# Editing a nanobody against YhgF

The target is protein YhgF from Bacillota, possibly a single domain of it. Its site spans strands and loops, with aromatic and aliphatic side chains bordered by charged ones.

Target sequence: MRPERDPRDELPAPLLKKDVLQLEDLKSGMELQGTVRNVVDFGAFVDIGVKQDGLVHISKLTKRFVKHPLDIVSVGDIVTVWVDSVDKQKGRVSLTMLPPGE

Starting nanobody (VHH): DVQLVESGGGLVQAGGSLGLSCAASGTSFSSNIYGWYRQAPGKQREMVATSGLGGTIHYADSAKGRFTISRDNAKNTVYLQMNSLKPEDTAVYYCNYFDFSRYSIDGMYWGQGTQVTVSS

Residues are numbered sequentially along each chain, without an antibody numbering scheme. Every structure and outcome here is computed, and none is measured in a laboratory. Each trial edits the working design, the best so far, and is compared with it.

## Trial 1: S31G/T50A/G52P/H58P

With S31G/T50A/G52P/H58P, predicted affinity falls sharply. No reliable complex emerges. All the replaced residues, in CDR1 and CDR2, hydrogen-bond to the target, and binder His58 also rests against target Ile58, Phe65 and Val66. Any of these edits could be responsible.

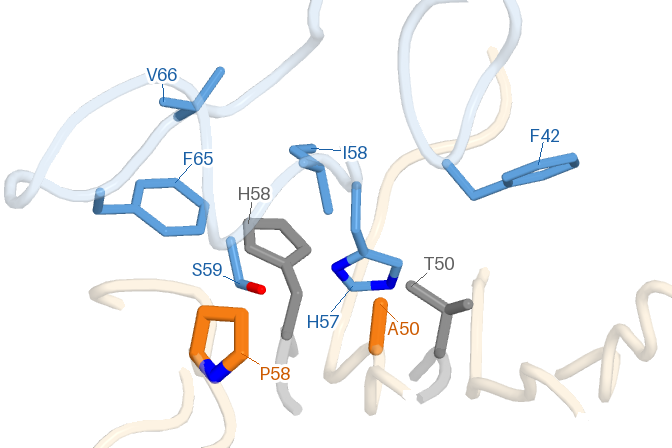
H58P and T50A near target Phe42, His57 and Phe65, with old side chains gray, new ones orange and target residues blue. Each close-up shows one of several predicted models, with close polar atoms joined by dashes; a bond that most other predictions lack is treated as absent in the text.

## Trial 2: G55S/T56S/H58W

G55S/T56S/H58W is predicted to bind more tightly and becomes the working design. Binder Trp58 retains histidine's packing on target Ile58 and Phe65 and its hydrogen bond to the Val66 backbone. The broader ring may cover this hydrophobic patch better, though its contribution is not isolated. Binder Ser56 gives up threonine's hydrogen bond to target Ser59, and binder Ser55 makes no lasting contact.

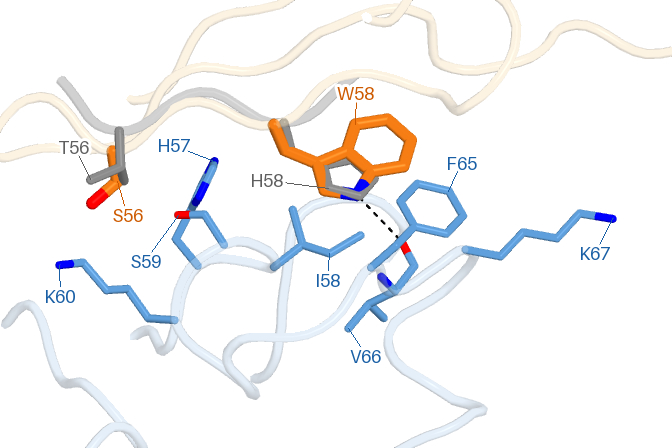
H58W and T56S beside target Ile58, Lys60, Phe65 and Val66.

## Trial 3: T50I/S56V/F100W

T50I/S56V/F100W is computed to be strongly unfavorable. The binder's placement becomes uncertain. Isoleucine lacks the hydroxyl through which binder Thr50 bonds to target His57. In CDR3, tryptophan may crowd the space that binder Phe100 occupies against target Leu55, Arg92 and Val93.

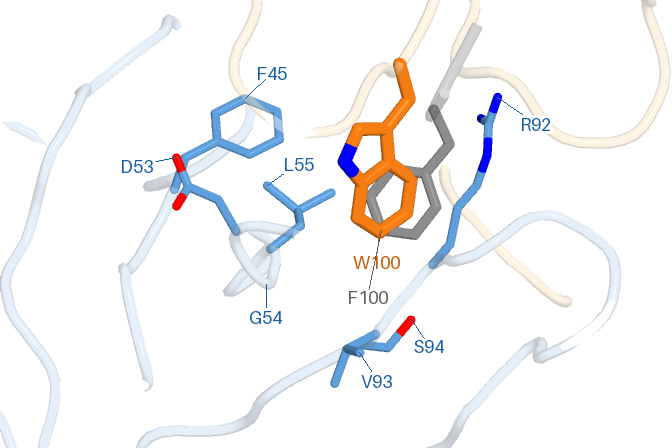
F100W among target Leu55, Arg92 and Val93.

## Trial 4: F98Y/F100K

F98Y/F100K is expected to hurt badly. It yields no dependable pose. Binder Phe98 normally meets target Phe42 and Phe45, and tyrosine preserves its ring. Lysine at binder position 100 is the likelier problem, bringing positive charge toward target Arg92 and a hydrophobic surface.

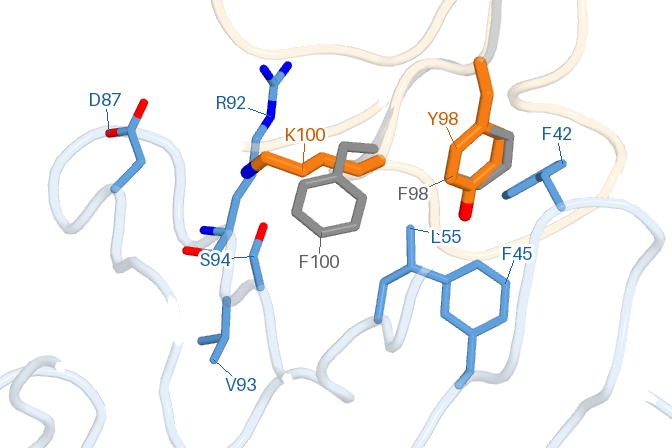
F100K and F98Y, overlaid on the earlier pose, near target Phe42, Phe45 and Arg92.

## Trial 5: N32R/S56L/I105T

Predicted affinity falls with N32R/S56L/I105T. In CDR1, binder Asn32's hydrogen bond to target Arg92 gives way to a probably repulsive pairing of arginines. Binder Leu56 adds packing on target His57, and binder Thr105 on target Val40, but binder Gly52 loses its backbone bond to that histidine.

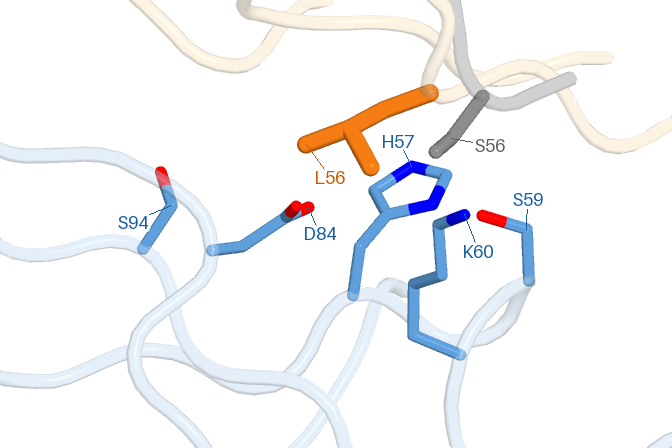
S56L beside target His57 and Lys60.

## Trial 6: S101F/Y103N/S104G

S101F/Y103N/S104G leaves predicted affinity about level, and the working design stays. Binder Phe101 settles against target Arg92, while binder positions 103 and 104 lose contact with target Gln52 and Phe45, respectively. These CDR3 changes may offset each other or simply matter little.

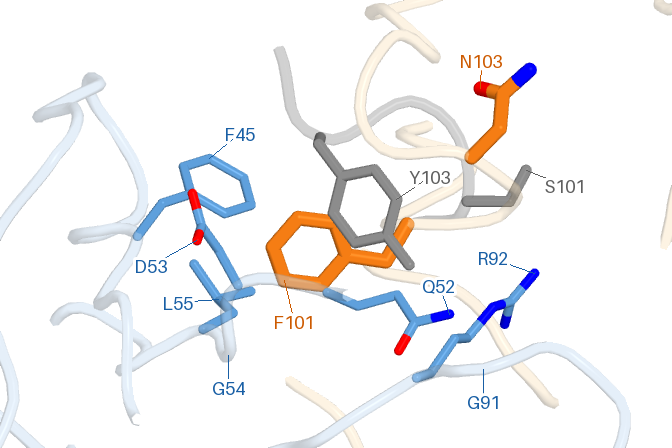
S101F and Y103N near target Gln52 and Arg92.

## Trial 7: G52P/S101I

The G52P/S101I variant is predicted to bind more weakly. Binder Pro52 packs against target His57 but loses glycine's backbone hydrogen bond, and binder Ile101 makes no stable contact. New contacts elsewhere, including binder Ser56 with target Ser59, do not compensate. Proline's rigidity may suit this part of CDR2 poorly.

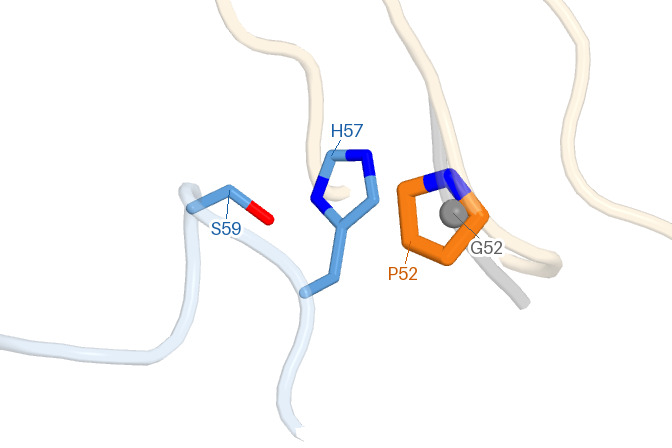
G52P beside target His57 and Ser59.

## Trial 8: I57T/Y59I/Y103L

I57T/Y59I/Y103L is computed to be roughly neutral and is not kept. Binder positions 57 and 59 only graze the target, before and after. Binder Leu103 reaches target Phe45 and Asp53 as well as Gln52, so wider contact here brings no evident benefit.

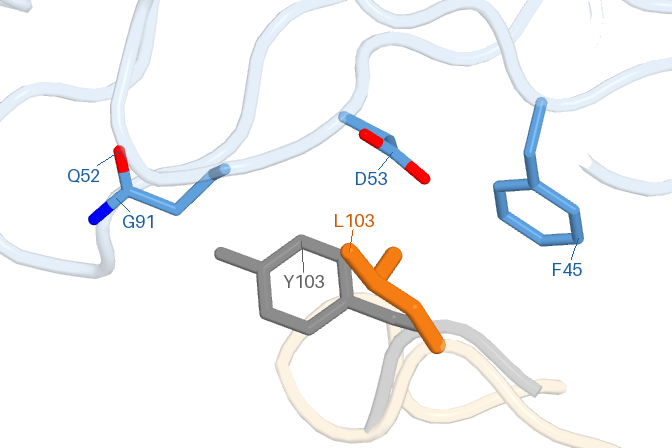
Y103L near target Phe45, Gln52 and Asp53.

## Trial 9: S56D/W58Y/S101D/I105P

Predicted affinity hardly moves with S56D/W58Y/S101D/I105P, which is not retained. Binder Tyr58 reproduces tryptophan's contacts. Binder Asp56 forms a salt bridge with target Lys60 but approaches the like-charged target Asp84. Binder Asp101 pairs with target Arg92 as binder Asp99 lets go of it, and binder Thr50 loses its hydrogen bond to target His57. Gains and losses may cancel.

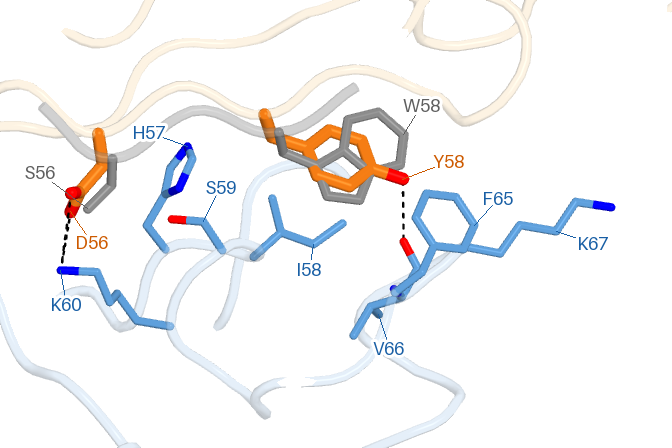
W58Y and S56D near target Lys60, Phe65 and Val66.

## Trial 10: T50I/W58Y/I105A

T50I/W58Y/I105A is predicted to bind far more weakly. Binder Ile50 still touches target Phe42 but neither packs on nor bonds to His57, and binder Asp99 loses its salt bridge to target Arg92. Tyrosine at binder position 58 was tolerated in trial 9 and position 105 is peripheral, making T50I the main suspect. Because trial 9 lost the same polar contacts without penalty, side-chain fit probably matters too.

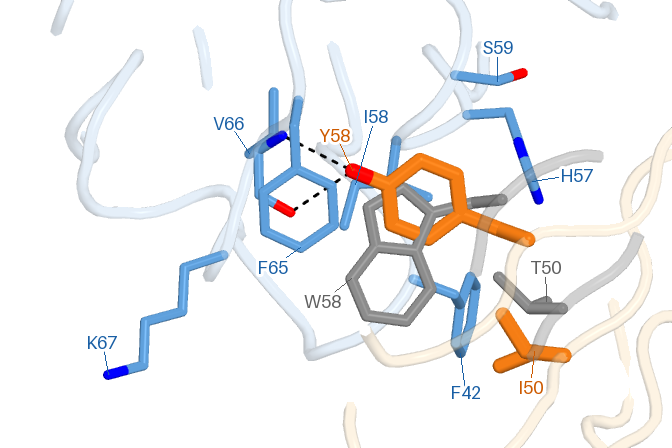
W58Y and T50I near target Phe42, His57 and Phe65.

## Trial 11: N32F/I33M/T50V

For N32F/I33M/T50V, predicted affinity drops steeply. The binder has no well-defined placement. Valine mimics binder Thr50's shape without its hydroxyl, phenylalanine cannot make binder Asn32's hydrogen bond to target Arg92, and methionine reshapes binder Ile33's contact with target Phe42 and Leu55. The effects cannot be separated.

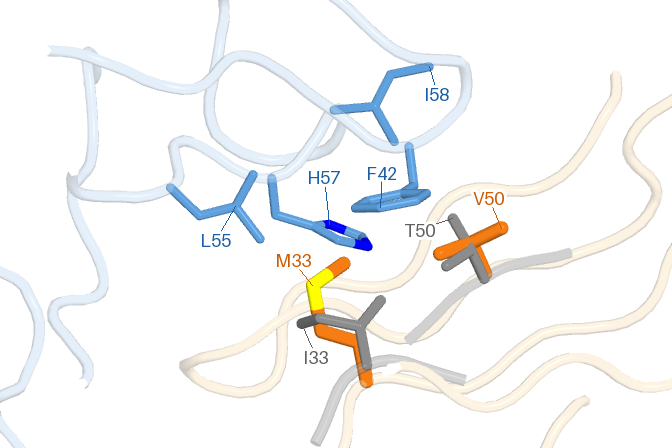
I33M and T50V, overlaid on the earlier pose, near target Phe42, Leu55 and His57.

## Trial 12: T50L/G52Q/Y103W/M108W

T50L/G52Q/Y103W/M108W is computed to be highly unfavorable. No trustworthy complex is obtained. Every edit adds bulk: binder positions 50 and 52 lie against target His57, 103 against Gln52, and 108 against Phe42. Crowding is plausible, as is a cost from replacing the threonine again.

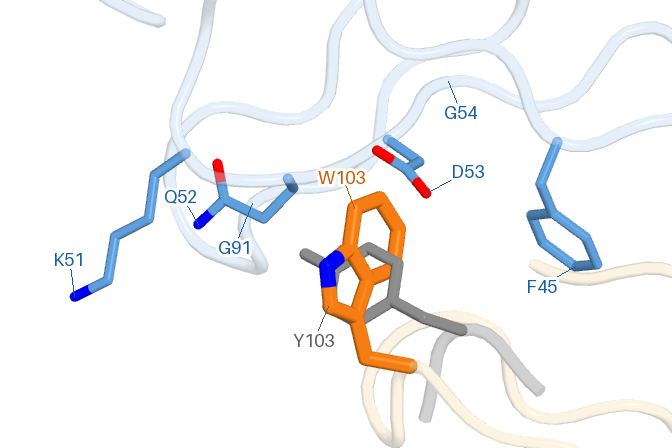
Y103W, overlaid on the earlier pose, near target Phe45, Gln52 and Asp53.

## Trial 13: G52E/S101K

G52E/S101K is expected to help and is carried forward. In place of glycine's backbone bond, binder Glu52 packs on target His57, forms a salt bridge with Lys60 and hydrogen-bonds to Ser94. Binder Lys101 only brushes target Lys90, so the glutamate, whose carboxylate suits these polar neighbors, is the likelier source of the gain.

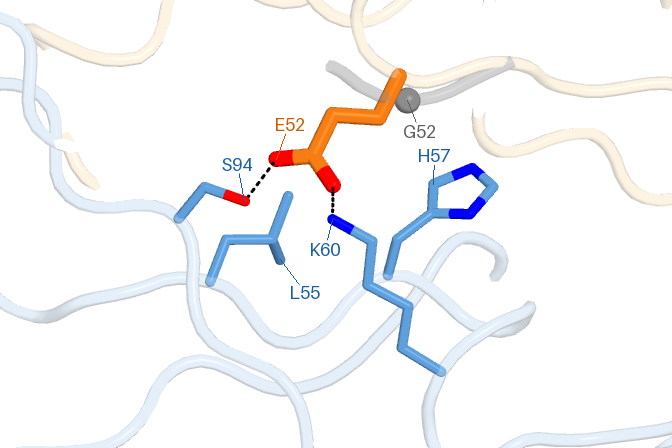
G52E among target His57, Lys60 and Ser94.

## Trial 14: L53D/S56G/F98Y/G107S

Predicted affinity rises with L53D/S56G/F98Y/G107S, the new working design. Binder Tyr98 keeps the packing on target Phe42 and Phe45, which strengthens the case against F100K in trial 4. The hydrogen bond to target Lys60 passes from binder position 56 to Ser55, while binder Asp53 and Ser107 make no persistent contact. These contacts do not clearly explain the gain.

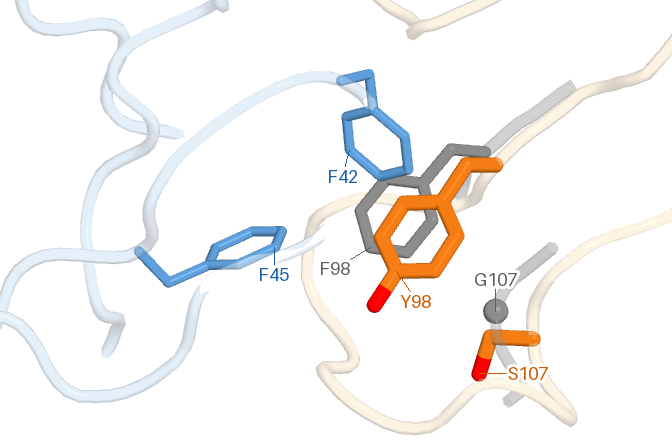
F98Y and G107S with target Phe42 and Phe45.

## Trial 15: F29I/K101D

F29I/K101D makes little difference to predicted affinity and is set aside. Binder position 29 remains without steady contact. Binder Asp101 trades lysine's packing on target Lys90 for glancing contacts, without a salt bridge. Tolerance of this charge reversal suggests an undemanding position.

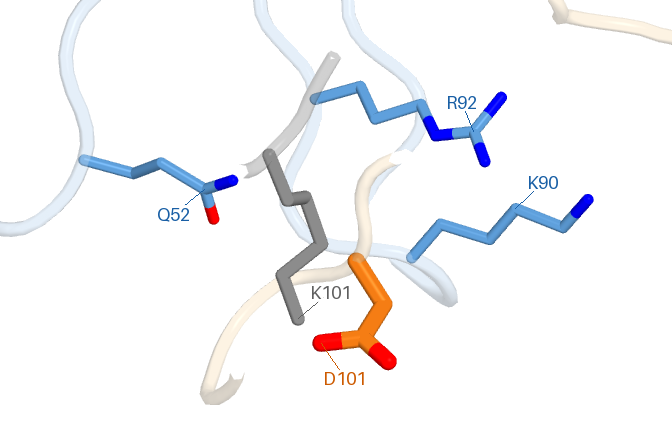
K101D, with the old binder overlaid on the new pose, near target Gln52, Lys90 and Arg92.

## Trial 16: S55D/W58L/Y97L

S55D/W58L/Y97L is expected to hurt severely. The pose becomes unreliable. Leucine offers neither binder Trp58's flat surface against target Ile58, Phe65 and Lys67 nor its hydrogen bond to the Val66 backbone. Replacing binder Ser55, which bonds to target Lys60, or binder Tyr97, which skims target Arg92, may also contribute.

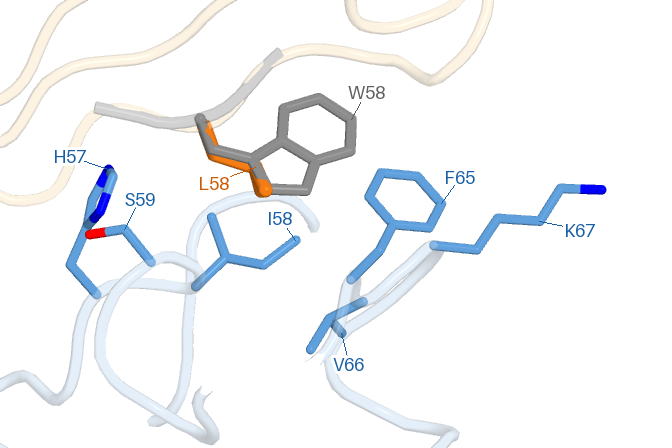
W58L, overlaid on the earlier pose, near target Ile58, Phe65, Val66 and Lys67.

## Trial 17: T50N/E52R/Y97I/Y98G

The T50N/E52R/Y97I/Y98G variant is predicted to bind much more weakly. It has no credible pose. Binder Arg52 reverses the charge facing target Lys60, and binder Gly98 removes the ring against target Phe42 and Phe45. These changes obscure whether asparagine could substitute for binder Thr50.

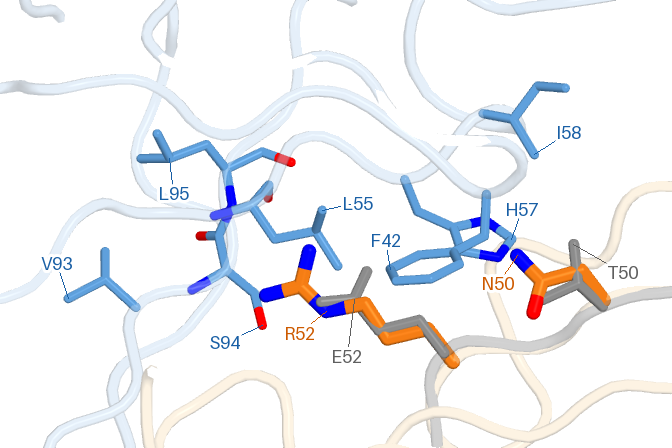
E52R and T50N, overlaid on the earlier pose, near target Phe42, His57 and Ser94.

## Trial 18: S31T/Y97L/F100Q

With S31T/Y97L/F100Q, predicted affinity is essentially unchanged, so the working design stands. Binder Gln100 retains packing on target Arg92 but loses Phe45, Leu55 and Val93. Binder Thr31 adds a side-chain hydrogen bond to target Arg92, perhaps compensating. Tolerance of Y97L here points to the CDR2 edits as the cause in trial 16.

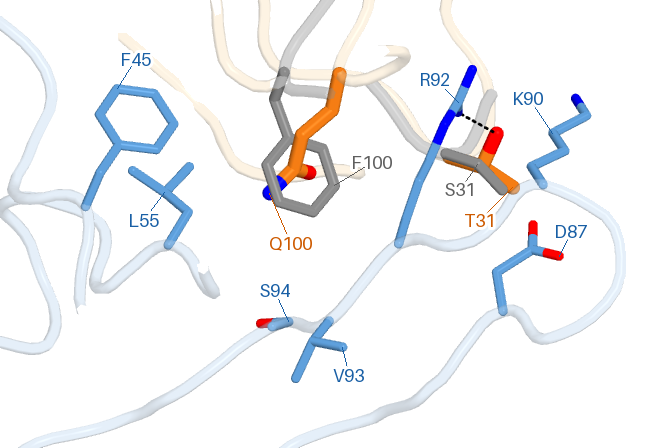
F100Q and S31T near target Leu55, Lys90, Arg92 and Val93.

## The resulting design

The best design comes from trial 14 and carries G52E/L53D/G55S/T56G/H58W/F98Y/S101K/G107S relative to the start. It is predicted to bind far more tightly, with a confidently modelled interface.

Final sequence: DVQLVESGGGLVQAGGSLGLSCAASGTSFSSNIYGWYRQAPGKQREMVATSEDGSGIWYADSAKGRFTISRDNAKNTVYLQMNSLKPEDTAVYYCNYYDFKRYSIDSMYWGQGTQVTVSS

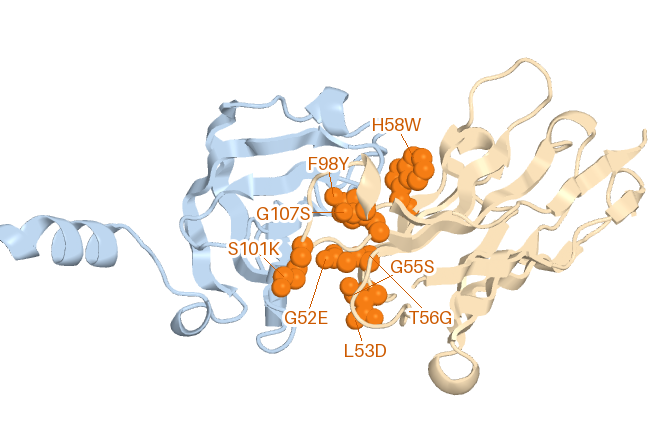
The final complex, with the target pale blue, the binder pale orange and side chains differing from the start as orange spheres.

## What this target wants

Because edits were grouped, these preferences are inferences. In CDR2, the predictions favor Thr50, small and polar, against target Phe42 and His57; Glu52 reaching target Lys60 and Ser94; and a hydrogen-bonding aromatic at 58, tryptophan or tyrosine, over target Ile58, Phe65 and the Val66 backbone.

They also favor an aromatic at binder position 98 against target Phe42 and Phe45, with binder Ile33, Met47 and Met108 likewise covering that Phe42. Target Arg92 is met by binder Ser31, Asn32, Asp99 and Phe100, although glutamine at 100 is tolerated alongside Thr31. Binder positions 101 and 103 accept varied side chains.

The predictions argue against replacing binder Thr50, which coincides with a large loss every time. They also disfavor proline or arginine at binder position 52, leucine or proline at 58, tryptophan or lysine at 100, and arginine at 32, where it faces target Arg92.